The target was a HicB family protein from Cyanophyceae.

Target sequence: MLTYKGYTGNIEIDLDTGILFGRVLDIKDVITFQGQTVEEARQEFYNSIDDYLEFCEELGETPEQPLADQLTFQKTP

Starting antibody Fv, numbered sequentially along each chain: VH: QVQLQESGPGLVAPSQSLSITCTVSGFSLSTSKVNWVRQPPGKGLEWLGMIDQDGKTYYNSALKSRLSISKDNSKSQVFLKMNSLHTDDTARYYCARTRLSAMFYWGQGTTLTVSS VL: DIVLTQSPASLSASVGETVTITCRASGNVFNVLAWYQQKQGKSPQLLVYYAATLADGVPSRFSGSGSGTQYSLKINSLQPDDFGSYYCQHNLLSIATFGGGTKLEIK

Predicted starting complex, target first:
């Protein structure tokens, strides 16, 4: 599990190709990343988060806050 | 306002080289991926290559030997160079910004004619 | 390199009809597949990314679906403004490829 600036991401491996792929968890937007090595996938995860945050700023939108969702989950219904 | 604008020579003779510039505004090249895509008249889109935020380049394997992509972050410019031009390279050339693994923002394109 | 095969290459339809365009990939693209619309004389515009996520401002009568190697774009209740060309595109390991395109014409 990857973490960066309060976001978390999963990595999975495709056994046929060896490609690592993942997505950012616990947000509505779809942010994905890929790599041929763990180091590449990690760097693409960082880059995808930075691009997402810059894009939100360009549009004047507030980025989703995964920490708020995590805190809400701790208080089960 | 995110904008991309292509500029190039318009007309070039065969065997010469192409140089096209993509000037961007409203976003930083230090955090962005920019693609080059072309479209011959009446035909489909063809991806040429991409330069990432760190300056690493990726190319269409069929064209790699003739292509070079570079950028100048301080000038907000991305450059496409193509050597050994053929009449088949006649096309509209676009630059486009990647977001979320898709090309969300496109320039207007600039037409290159390679005339023998 | 992954090859995308679009079908049909051209399609004639009337306003109000529903059409489906398909895109088959030569290998798994992990849902990293986008659809673009291009009207004559204009730049392409993004419709769908990550196989099924509509881009902002795109009408809900457009929908994307699929996984693995098989993907589709569906346009419900065609409007006059929907006629033009459609392209699928993958982006795997920073390499992109477009499908051959589908020209949607008014009947």
């Amino acid at each position: 599990m990857l973490t960066y600036k309060g976001y978390t991401g999963n990595i999975e491996i495709d056994l046929d190709t060896g490609i690592l792929f993942g997505r950012v968890l616990d947000i509505k937007d779809v942010i994905t990343f890929q790599g041929q090595t763990v180091e590449e996938a990690r760097q693409e995860f960082y880059n995808s988060i930075d691009d997402y945050l810059e894009f939100c700023e360009e549009l004047g939108e507030t980025p989703e806050q995964p920490l708020a969702d995590q805190l809400t989950f701790q208080k089960t219904p | 306002q995110v904008q991309l604008q292509e500029s190039g020579p318009g007309l070039v003779a065969p065997s010469q080289s192409l140089s096209i510039t993509c000037t961007v505004s409203g976003f930083s090249l230090s955090t962005s991926k920019v693609n080059w895509v072309r479209q011959p008249p009446g035909k489909g889109l063809e991806w040429l290559g991409m330069i990432d935020q760190d300056g690493k380049t990726y190319y269409n394997s069929a064209l790699k030997s003739r292509l070079s992509i570079s950028k100048d972050n301080s000038k907000s410019q991305v450059f496409l160079k193509m050597n050994s031009l053929h009449t088949d390279d006649t096309a509209r050339y676009y630059c486009a910004r990647t977001r979320l693994s898709a090309m969300f923002y496109w320039g207007q394109g600039t037409t290159l004619t390679v005339s023998s | 390199d992954i090859v995308l095969t679009q079908s049909p290459a051209s399609l004639s339809a009337s306003v109000g009809e529903t059409v489906t365009i398909t895109c088959r990939a030569s290998g798994n693209v992990f849902n990293v597949l986008a659809w673009y619309q291009q009207k004559q004389g204009k730049s392409p515009q993004l419709l769908v990314y990550y196989a099924a996520t509509l881009a902002d401002g795109v009408p809900s009568r457009f929908s994307g679906s699929g996984s693995g190697t098989q993907y589709s774009l569906k346009i419900n209740s065609l409007q006059p403004d929907d006629f033009g060309s459609y392209y699928c595109q993958h982006n795997l390991l920073s390499i992109a490829t477009f499908g051959g395109g589908t020209k949607l014409e008014i009947k």

All structures were computed, and every statement about binding is a prediction drawn from a modelled interface, not a measurement.

## Mutant 1: heavy-chain 100

Heavy-chain Leu100 to Lys was expected to give a stronger binder than the starting design. In CDR-H3, the leucine had rested against target Ile31, whereas the lysine formed a salt bridge with Asp29 in a target loop. Heavy-chain Arg99 also paired with target Asp51, and light-chain Tyr50 gained hydrogen bonding to target Thr32. Added positive charge probably suited this acidic surface. The mutant became the current lead.

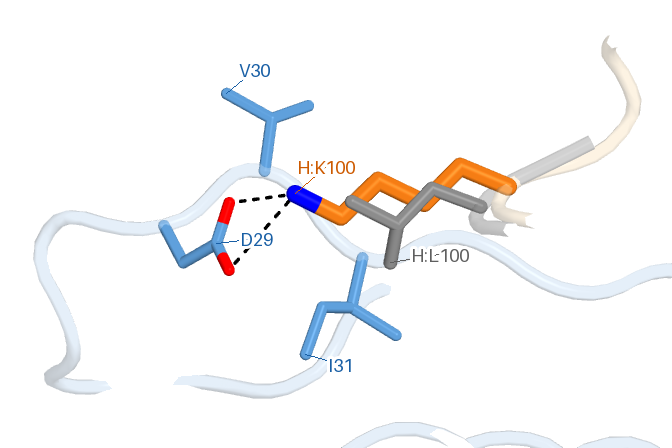
Heavy-chain Leu100 to Lys, with the old side chain in gray, the new one in orange and target Asp29, Val30 and Ile31 in blue. Throughout, dashed lines are the polar contacts of just the one model drawn; a bond that most other predictions lack is treated as absent in the text.

## Mutant 2: light-chain 50 and 93

With light-chain Tyr50 to Lys and Leu93 to Tyr, the modelled interface deteriorated sharply. Lys50 reached target Asp29 but gave up the tyrosine's hold on target Val30 and Thr32. In CDR-L3, Leu93 had lain against target Ile19, Gln34, Gly35 and Gln36; Tyr93 met target Phe21 and Thr32 instead. The whole pose shifted, and heavy-chain Arg97 lost its salt bridges. Neither mutation could be blamed alone.

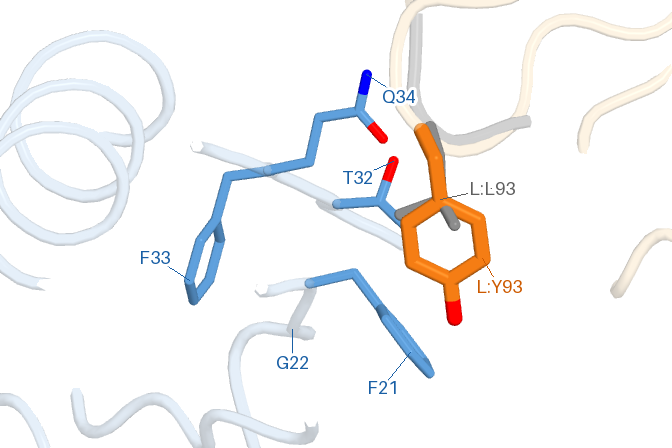
Light-chain Leu93 to Tyr near target Phe21, Thr32 and Gln34, with the old binder laid onto the new pose.

## Mutant 3: heavy-chain 27 and 105

Heavy-chain Phe27 to Thr and Tyr105 to Phe left predicted binding about the same. Thr27 hydrogen-bonded to target Glu58, which Phe27 had only grazed, but heavy-chain Arg97 lost its salt bridge there. Phe105 still leaned on target Phe55, suggesting that the tyrosine hydroxyl was dispensable. Neither mutation was kept.

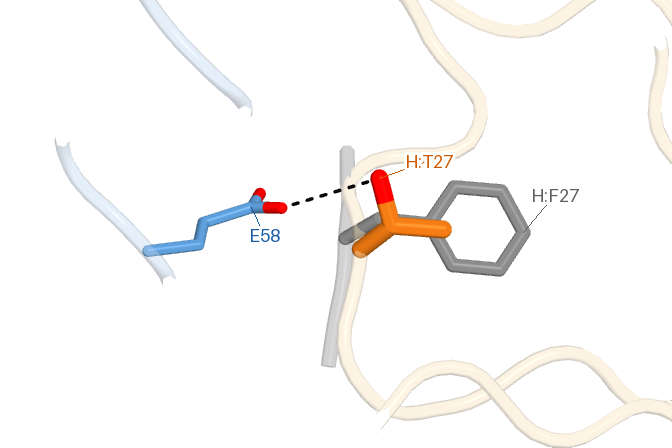
Heavy-chain Phe27 to Thr beside target Glu58.

## Mutant 4: heavy-chain 105 and light-chain 93

Combining heavy-chain Tyr105 to Leu with light-chain Leu93 to His was expected to make a much weaker binder. The original residues had touched target Phe55 and the patch around target Ile19, respectively. The mutant could not be placed reliably on the target, so its contacts offered no explanation.

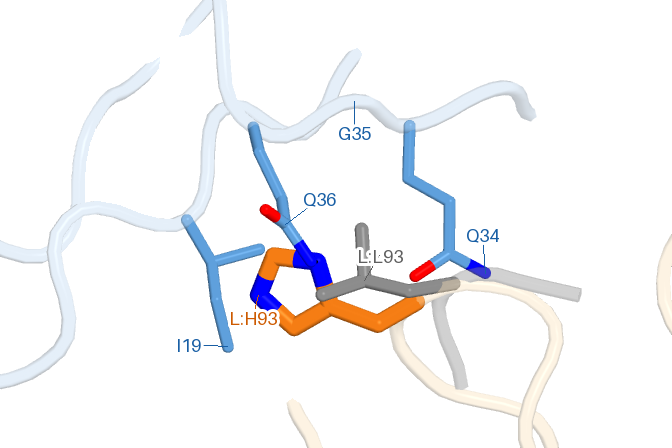
Light-chain Leu93 to His, shown with target Ile19, Gln34, Gly35 and Gln36.

## Mutant 5: heavy-chain 99 and 100

After heavy-chain Arg99 to Thr and Lys100 to Leu, the modelled interface held level. The salt bridges to target Asp51 and Asp29 disappeared, but Thr99 nestled against target Asp51 and Phe55, and Leu100 against target Tyr52 and Phe55. Packing may have compensated for the lost charges. The current lead stayed.

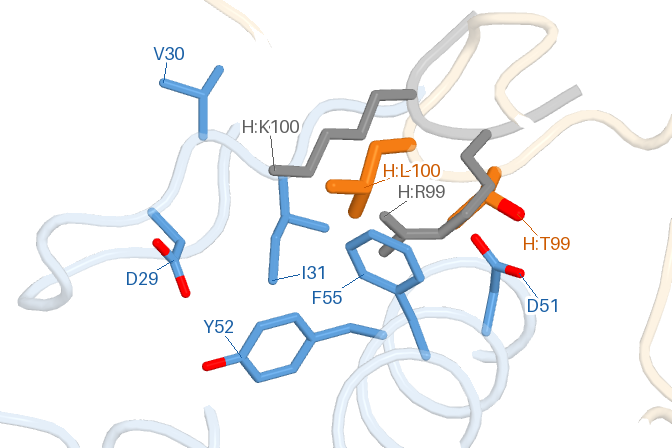
Heavy-chain Arg99 to Thr and Lys100 to Leu, with target Asp29, Asp51, Tyr52 and Phe55.

## Mutant 6: light-chain 50

Light-chain Tyr50 to Asp was expected to yield a weaker binder. The aspartate in CDR-L2 still hydrogen-bonded to the side chain of target Thr32, but lost the bond to its backbone and the ring's packing against target Val30 and Thr32. It was probably too short to cover this surface, and was dropped.

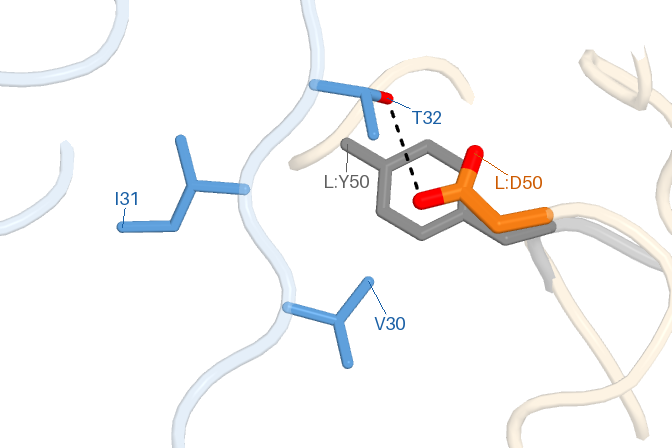
Light-chain Tyr50 to Asp beside target Val30, Ile31 and Thr32.

## Mutant 7: light-chain 53 and 92

The modelled interface deteriorated with light-chain Thr53 to Arg and Leu92 to Ala. Thr53 had only brushed target Val30; the arginine lay against it and hydrogen-bonded to the backbone of target Lys28, but approached the like charge of target Arg23. Ala92 lost the leucine's contact with target Phe21. Repulsion, lost packing or both could have been responsible.

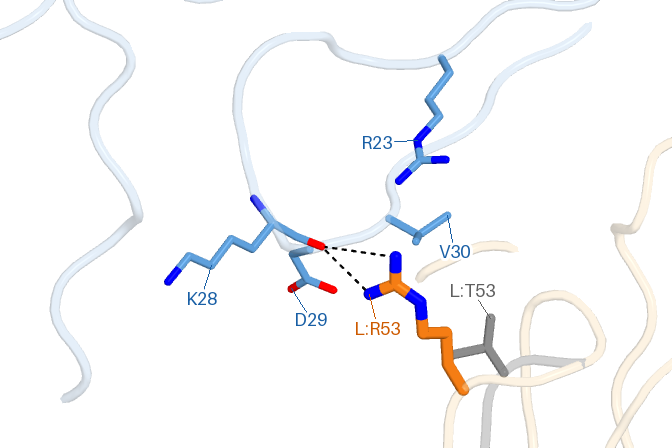
Light-chain Thr53 to Arg among target Arg23, Lys28, Asp29 and Val30.

## Mutant 8: light-chain 93

Light-chain Leu93 to Gly produced what was expected to be a far weaker binder. The backbone hydrogen bond to target Gln34 survived, but packing against target Ile19 and Gln34 through Gln36 vanished, and light-chain Leu92 left target Phe21. This lone mutation pointed to the leucine side chain as an anchor, although glycine may also have loosened the loop.

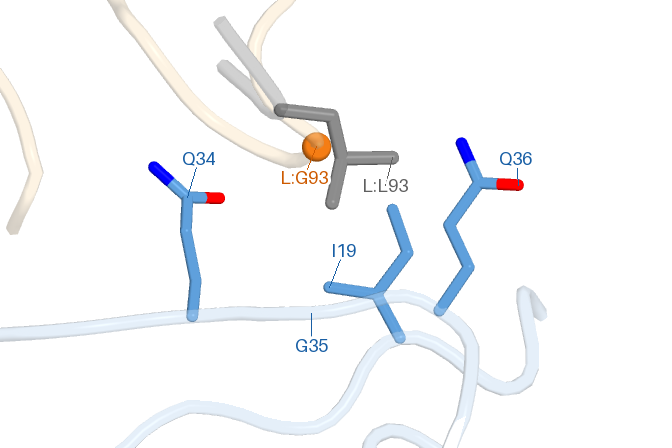
Light-chain Leu93 to Gly, with target Ile19, Gln34, Gly35 and Gln36.

## Mutant 9: heavy-chain 26 and light-chain 91

Heavy-chain Gly26 to His with light-chain Asn91 to Ser made little difference to predicted binding. Before and after, position 26 only skirted target Glu58 and position 91 target Gln34, so neither side chain seemed to contribute much. The pair was set aside.

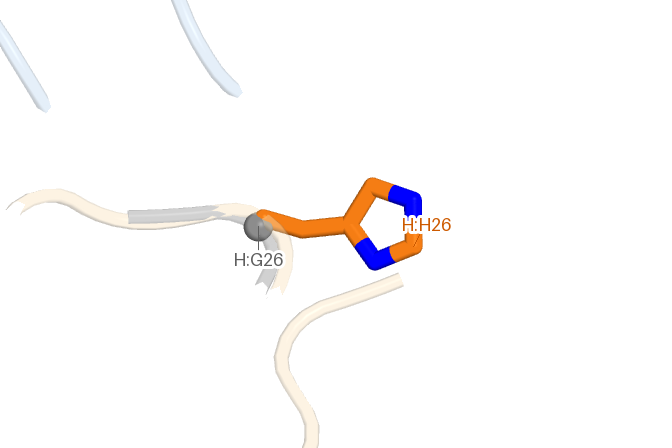
Heavy-chain Gly26 to His, with no target residue near enough to be drawn.

## Mutant 10: light-chain 91

On its own, light-chain Asn91 to Ser left the modelled interface essentially unchanged. Like the asparagine, the serine made only glancing contact with target Gln34, and no other contact changed. Asn91 was retained.

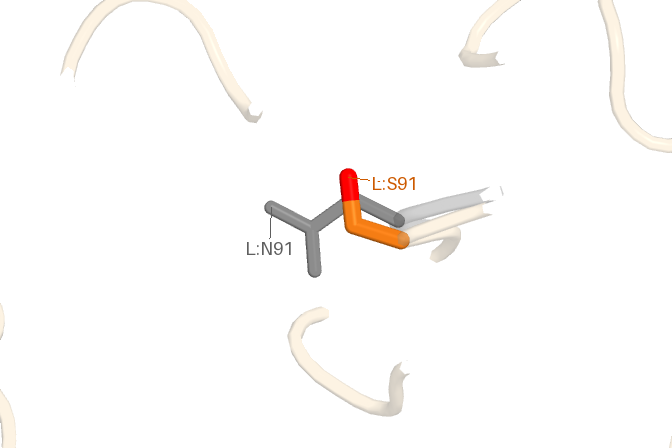
Light-chain Asn91 to Ser, with no target residue within drawing range.

## Mutant 11: heavy-chain 101 and light-chain 53

With heavy-chain Ser101 to Gln and light-chain Thr53 to Asn, the modelled interface improved. Ser101 had scarcely reached target Gln34, while the longer glutamine hydrogen-bonded to it and to the backbone and side chain of target Thr32. Light-chain Tyr50 gave up its own bonding to that threonine. Asn53 settled against target Val30 without bringing a positive charge near target Arg23. The mutations' shares could not be separated, and both entered the current lead.

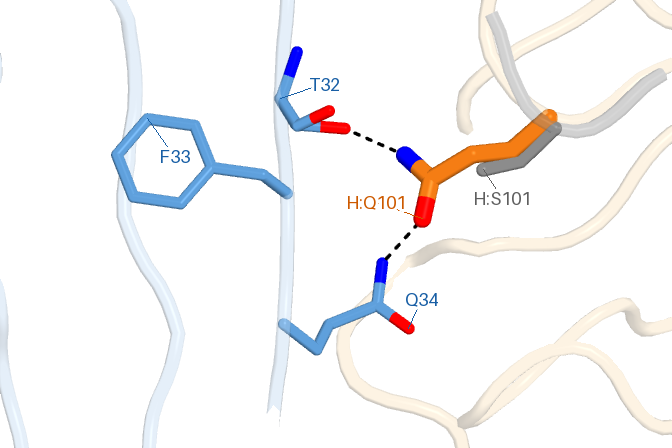
Heavy-chain Ser101 to Gln beside target Thr32, Phe33 and Gln34.

## Mutant 12: heavy-chain 99 and light-chain 30

Heavy-chain Arg99 to Thr together with light-chain Phe30 to Trp was expected to make a stronger binder. Thr99 replaced the salt bridge to target Asp51 with a hydrogen bond and stayed against target Phe55. In CDR-L1, Phe30 had covered target Asp14, Ile19 and Phe21. The tryptophan left Ile19 but spread onto target Glu12 and Ile13, and hydrogen-bonded to Asp14. A broader ring with an NH donor plausibly suited these strands, though neither mutation was tested alone. This mutant became the current lead.

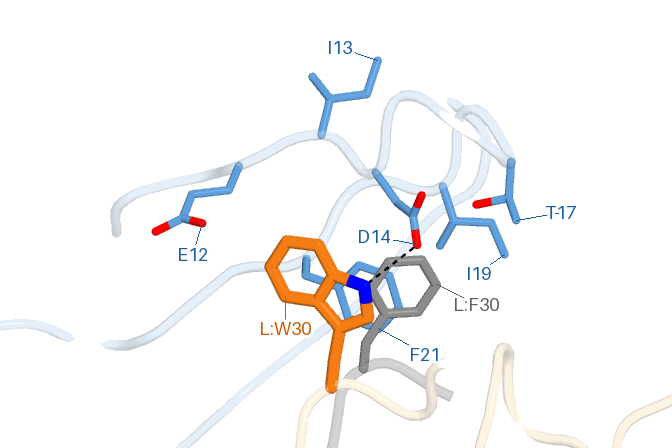
Light-chain Phe30 to Trp against target Glu12, Ile13, Asp14, Ile19 and Phe21.

## Mutant 13: heavy-chain 105 and light-chain 93

Heavy-chain Tyr105 to Val plus light-chain Leu93 to Tyr caused the modelled interface to deteriorate. The small valine all but lost target Phe55. Tyr93 kept contact with target Ile19 and the backbone bond to target Gln34, but no longer fitted against target Gln34 through Gln36. Either loss of packing could have mattered.

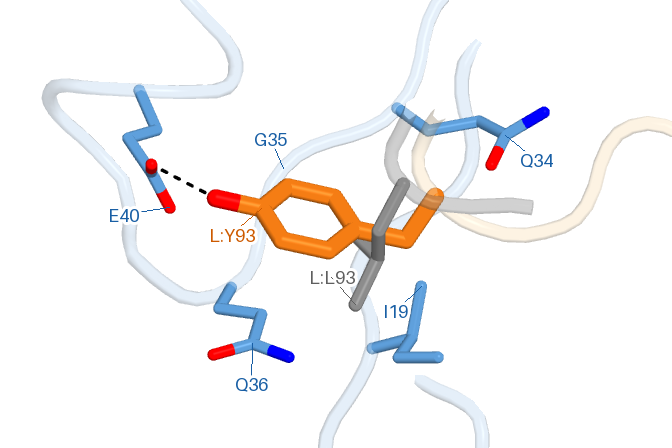
Light-chain Leu93 to Tyr, with target Ile19, Gln34, Gly35 and Gln36.

## Mutant 14: heavy-chain 97

Heavy-chain Arg97 to Ser was expected to bind about as well as the current lead, despite removing salt bridges to target Asp51 and Glu58. New contacts from heavy-chain Gln1, Val2 and Phe27 along the same target helix may have compensated, and exposed salt bridges often contribute little. Arg97 stayed in place.

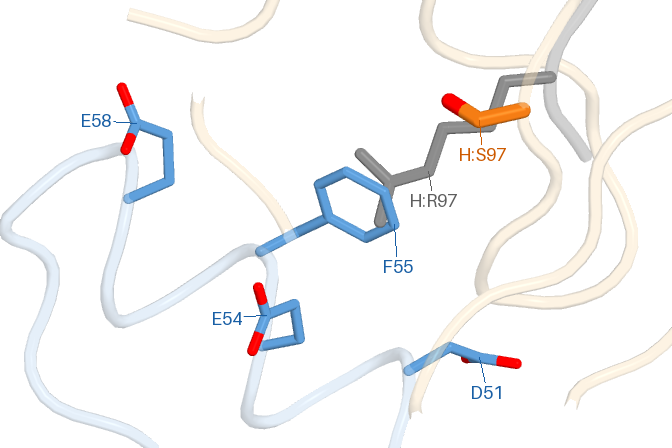
Heavy-chain Arg97 to Ser facing target Asp51, Glu54, Phe55 and Glu58.

## Mutant 15: light-chain 50

The modelled interface held steady with light-chain Tyr50 to Glu. The glutamate preserved the packing against target Val30 and Thr32 and added a hydrogen bond to the latter. Its extra length may explain why it was tolerated where aspartate, in an earlier lead, was not. It was not carried forward.

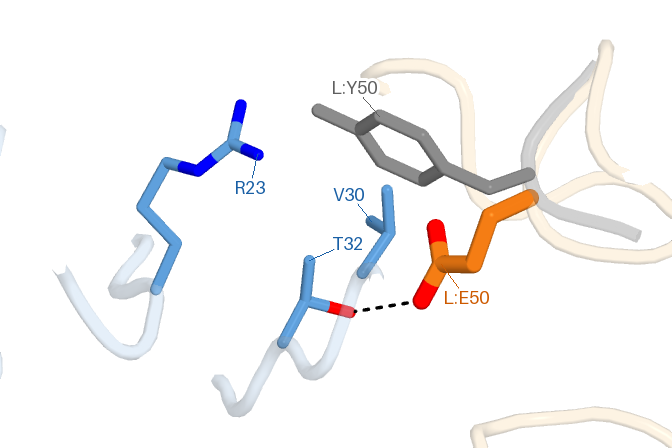
Light-chain Tyr50 to Glu near target Arg23, Val30 and Thr32.

## Mutant 16: heavy-chain 105 and light-chain 30

A weaker binder was expected from heavy-chain Tyr105 to Ile with light-chain Trp30 to Val. Ile105 still touched target Phe55. Val30 reached only target Asp14, losing the tryptophan's hydrogen bond and its coverage of target Glu12, Ile13 and Phe21. That loss seemed the likelier cause, although the mutations were not separated.

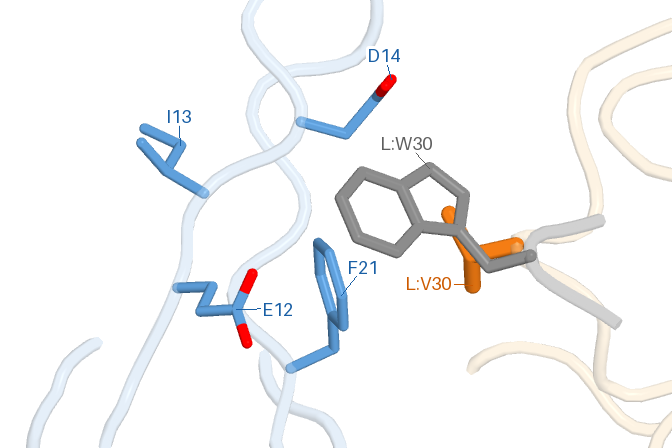
Light-chain Trp30 to Val, with target Glu12, Ile13, Asp14 and Phe21.

## Mutant 17: heavy-chain 99

Heavy-chain Thr99 to Tyr left predicted binding much as it was. The ring traded the hydrogen bond to target Asp51 for packing across target Asp51, Tyr52 and Phe55, apparently an even exchange. The current lead was kept.

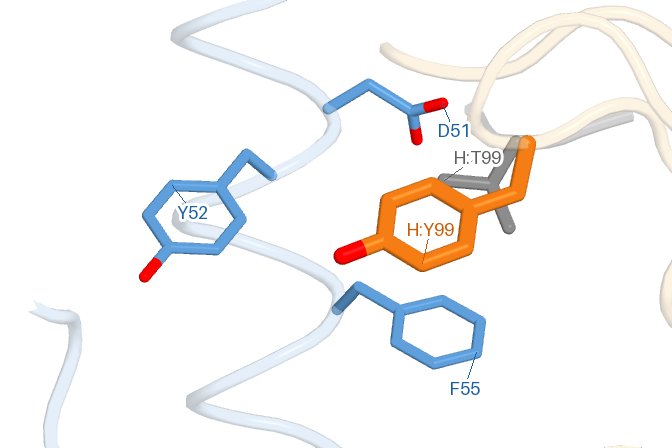
Heavy-chain Thr99 to Tyr beside target Asp51, Tyr52 and Phe55.

## The resulting design

Mutant 12 was the best overall, with a confidently modelled interface, and was expected to be a much stronger binder than the starting design. It carried heavy-chain Arg99 to Thr, Leu100 to Lys and Ser101 to Gln, and light-chain Phe30 to Trp and Thr53 to Asn.

Final sequence: VH: QVQLQESGPGLVAPSQSLSITCTVSGFSLSTSKVNWVRQPPGKGLEWLGMIDQDGKTYYNSALKSRLSISKDNSKSQVFLKMNSLHTDDTARYYCARTTKQAMFYWGQGTTLTVSS VL: DIVLTQSPASLSASVGETVTITCRASGNVWNVLAWYQQKQGKSPQLLVYYAANLADGVPSRFSGSGSGTQYSLKINSLQPDDFGSYYCQHNLLSIATFGGGTKLEIK

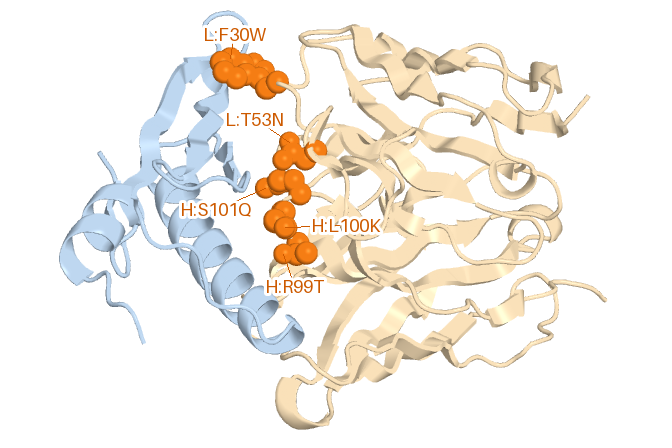
The final complex, with the target in pale blue, the binder in pale orange and side chains that differ from the start as orange spheres.

## What the target wanted

On the target's strands, the predictions favored close packing backed by hydrogen bonds. The clearest requirement was light-chain Leu93 against target Ile19 and Gln34 through Gln36, as every mutant that replaced it fared worse. Light-chain position 50 needed enough length to cover target Val30 and Thr32. Paired mutations also supported a large, hydrogen-bonding aromatic at light-chain 30, over target Asp14 and Phe21, and a long amide at heavy-chain 101, reaching target Thr32 and Gln34.

Elsewhere, the predictions favored lysine at heavy-chain 100, beside target Asp29, and were consistent with keeping an aromatic ring at heavy-chain 105, against target Phe55. Salt bridges from heavy-chain 97 and 99 to the acidic helix appeared replaceable. The changes to avoid were shortening light-chain 93 or 50 to the point of losing their packing and, less certainly, shrinking light-chain 30 or 92 or placing a positive charge near target Arg23.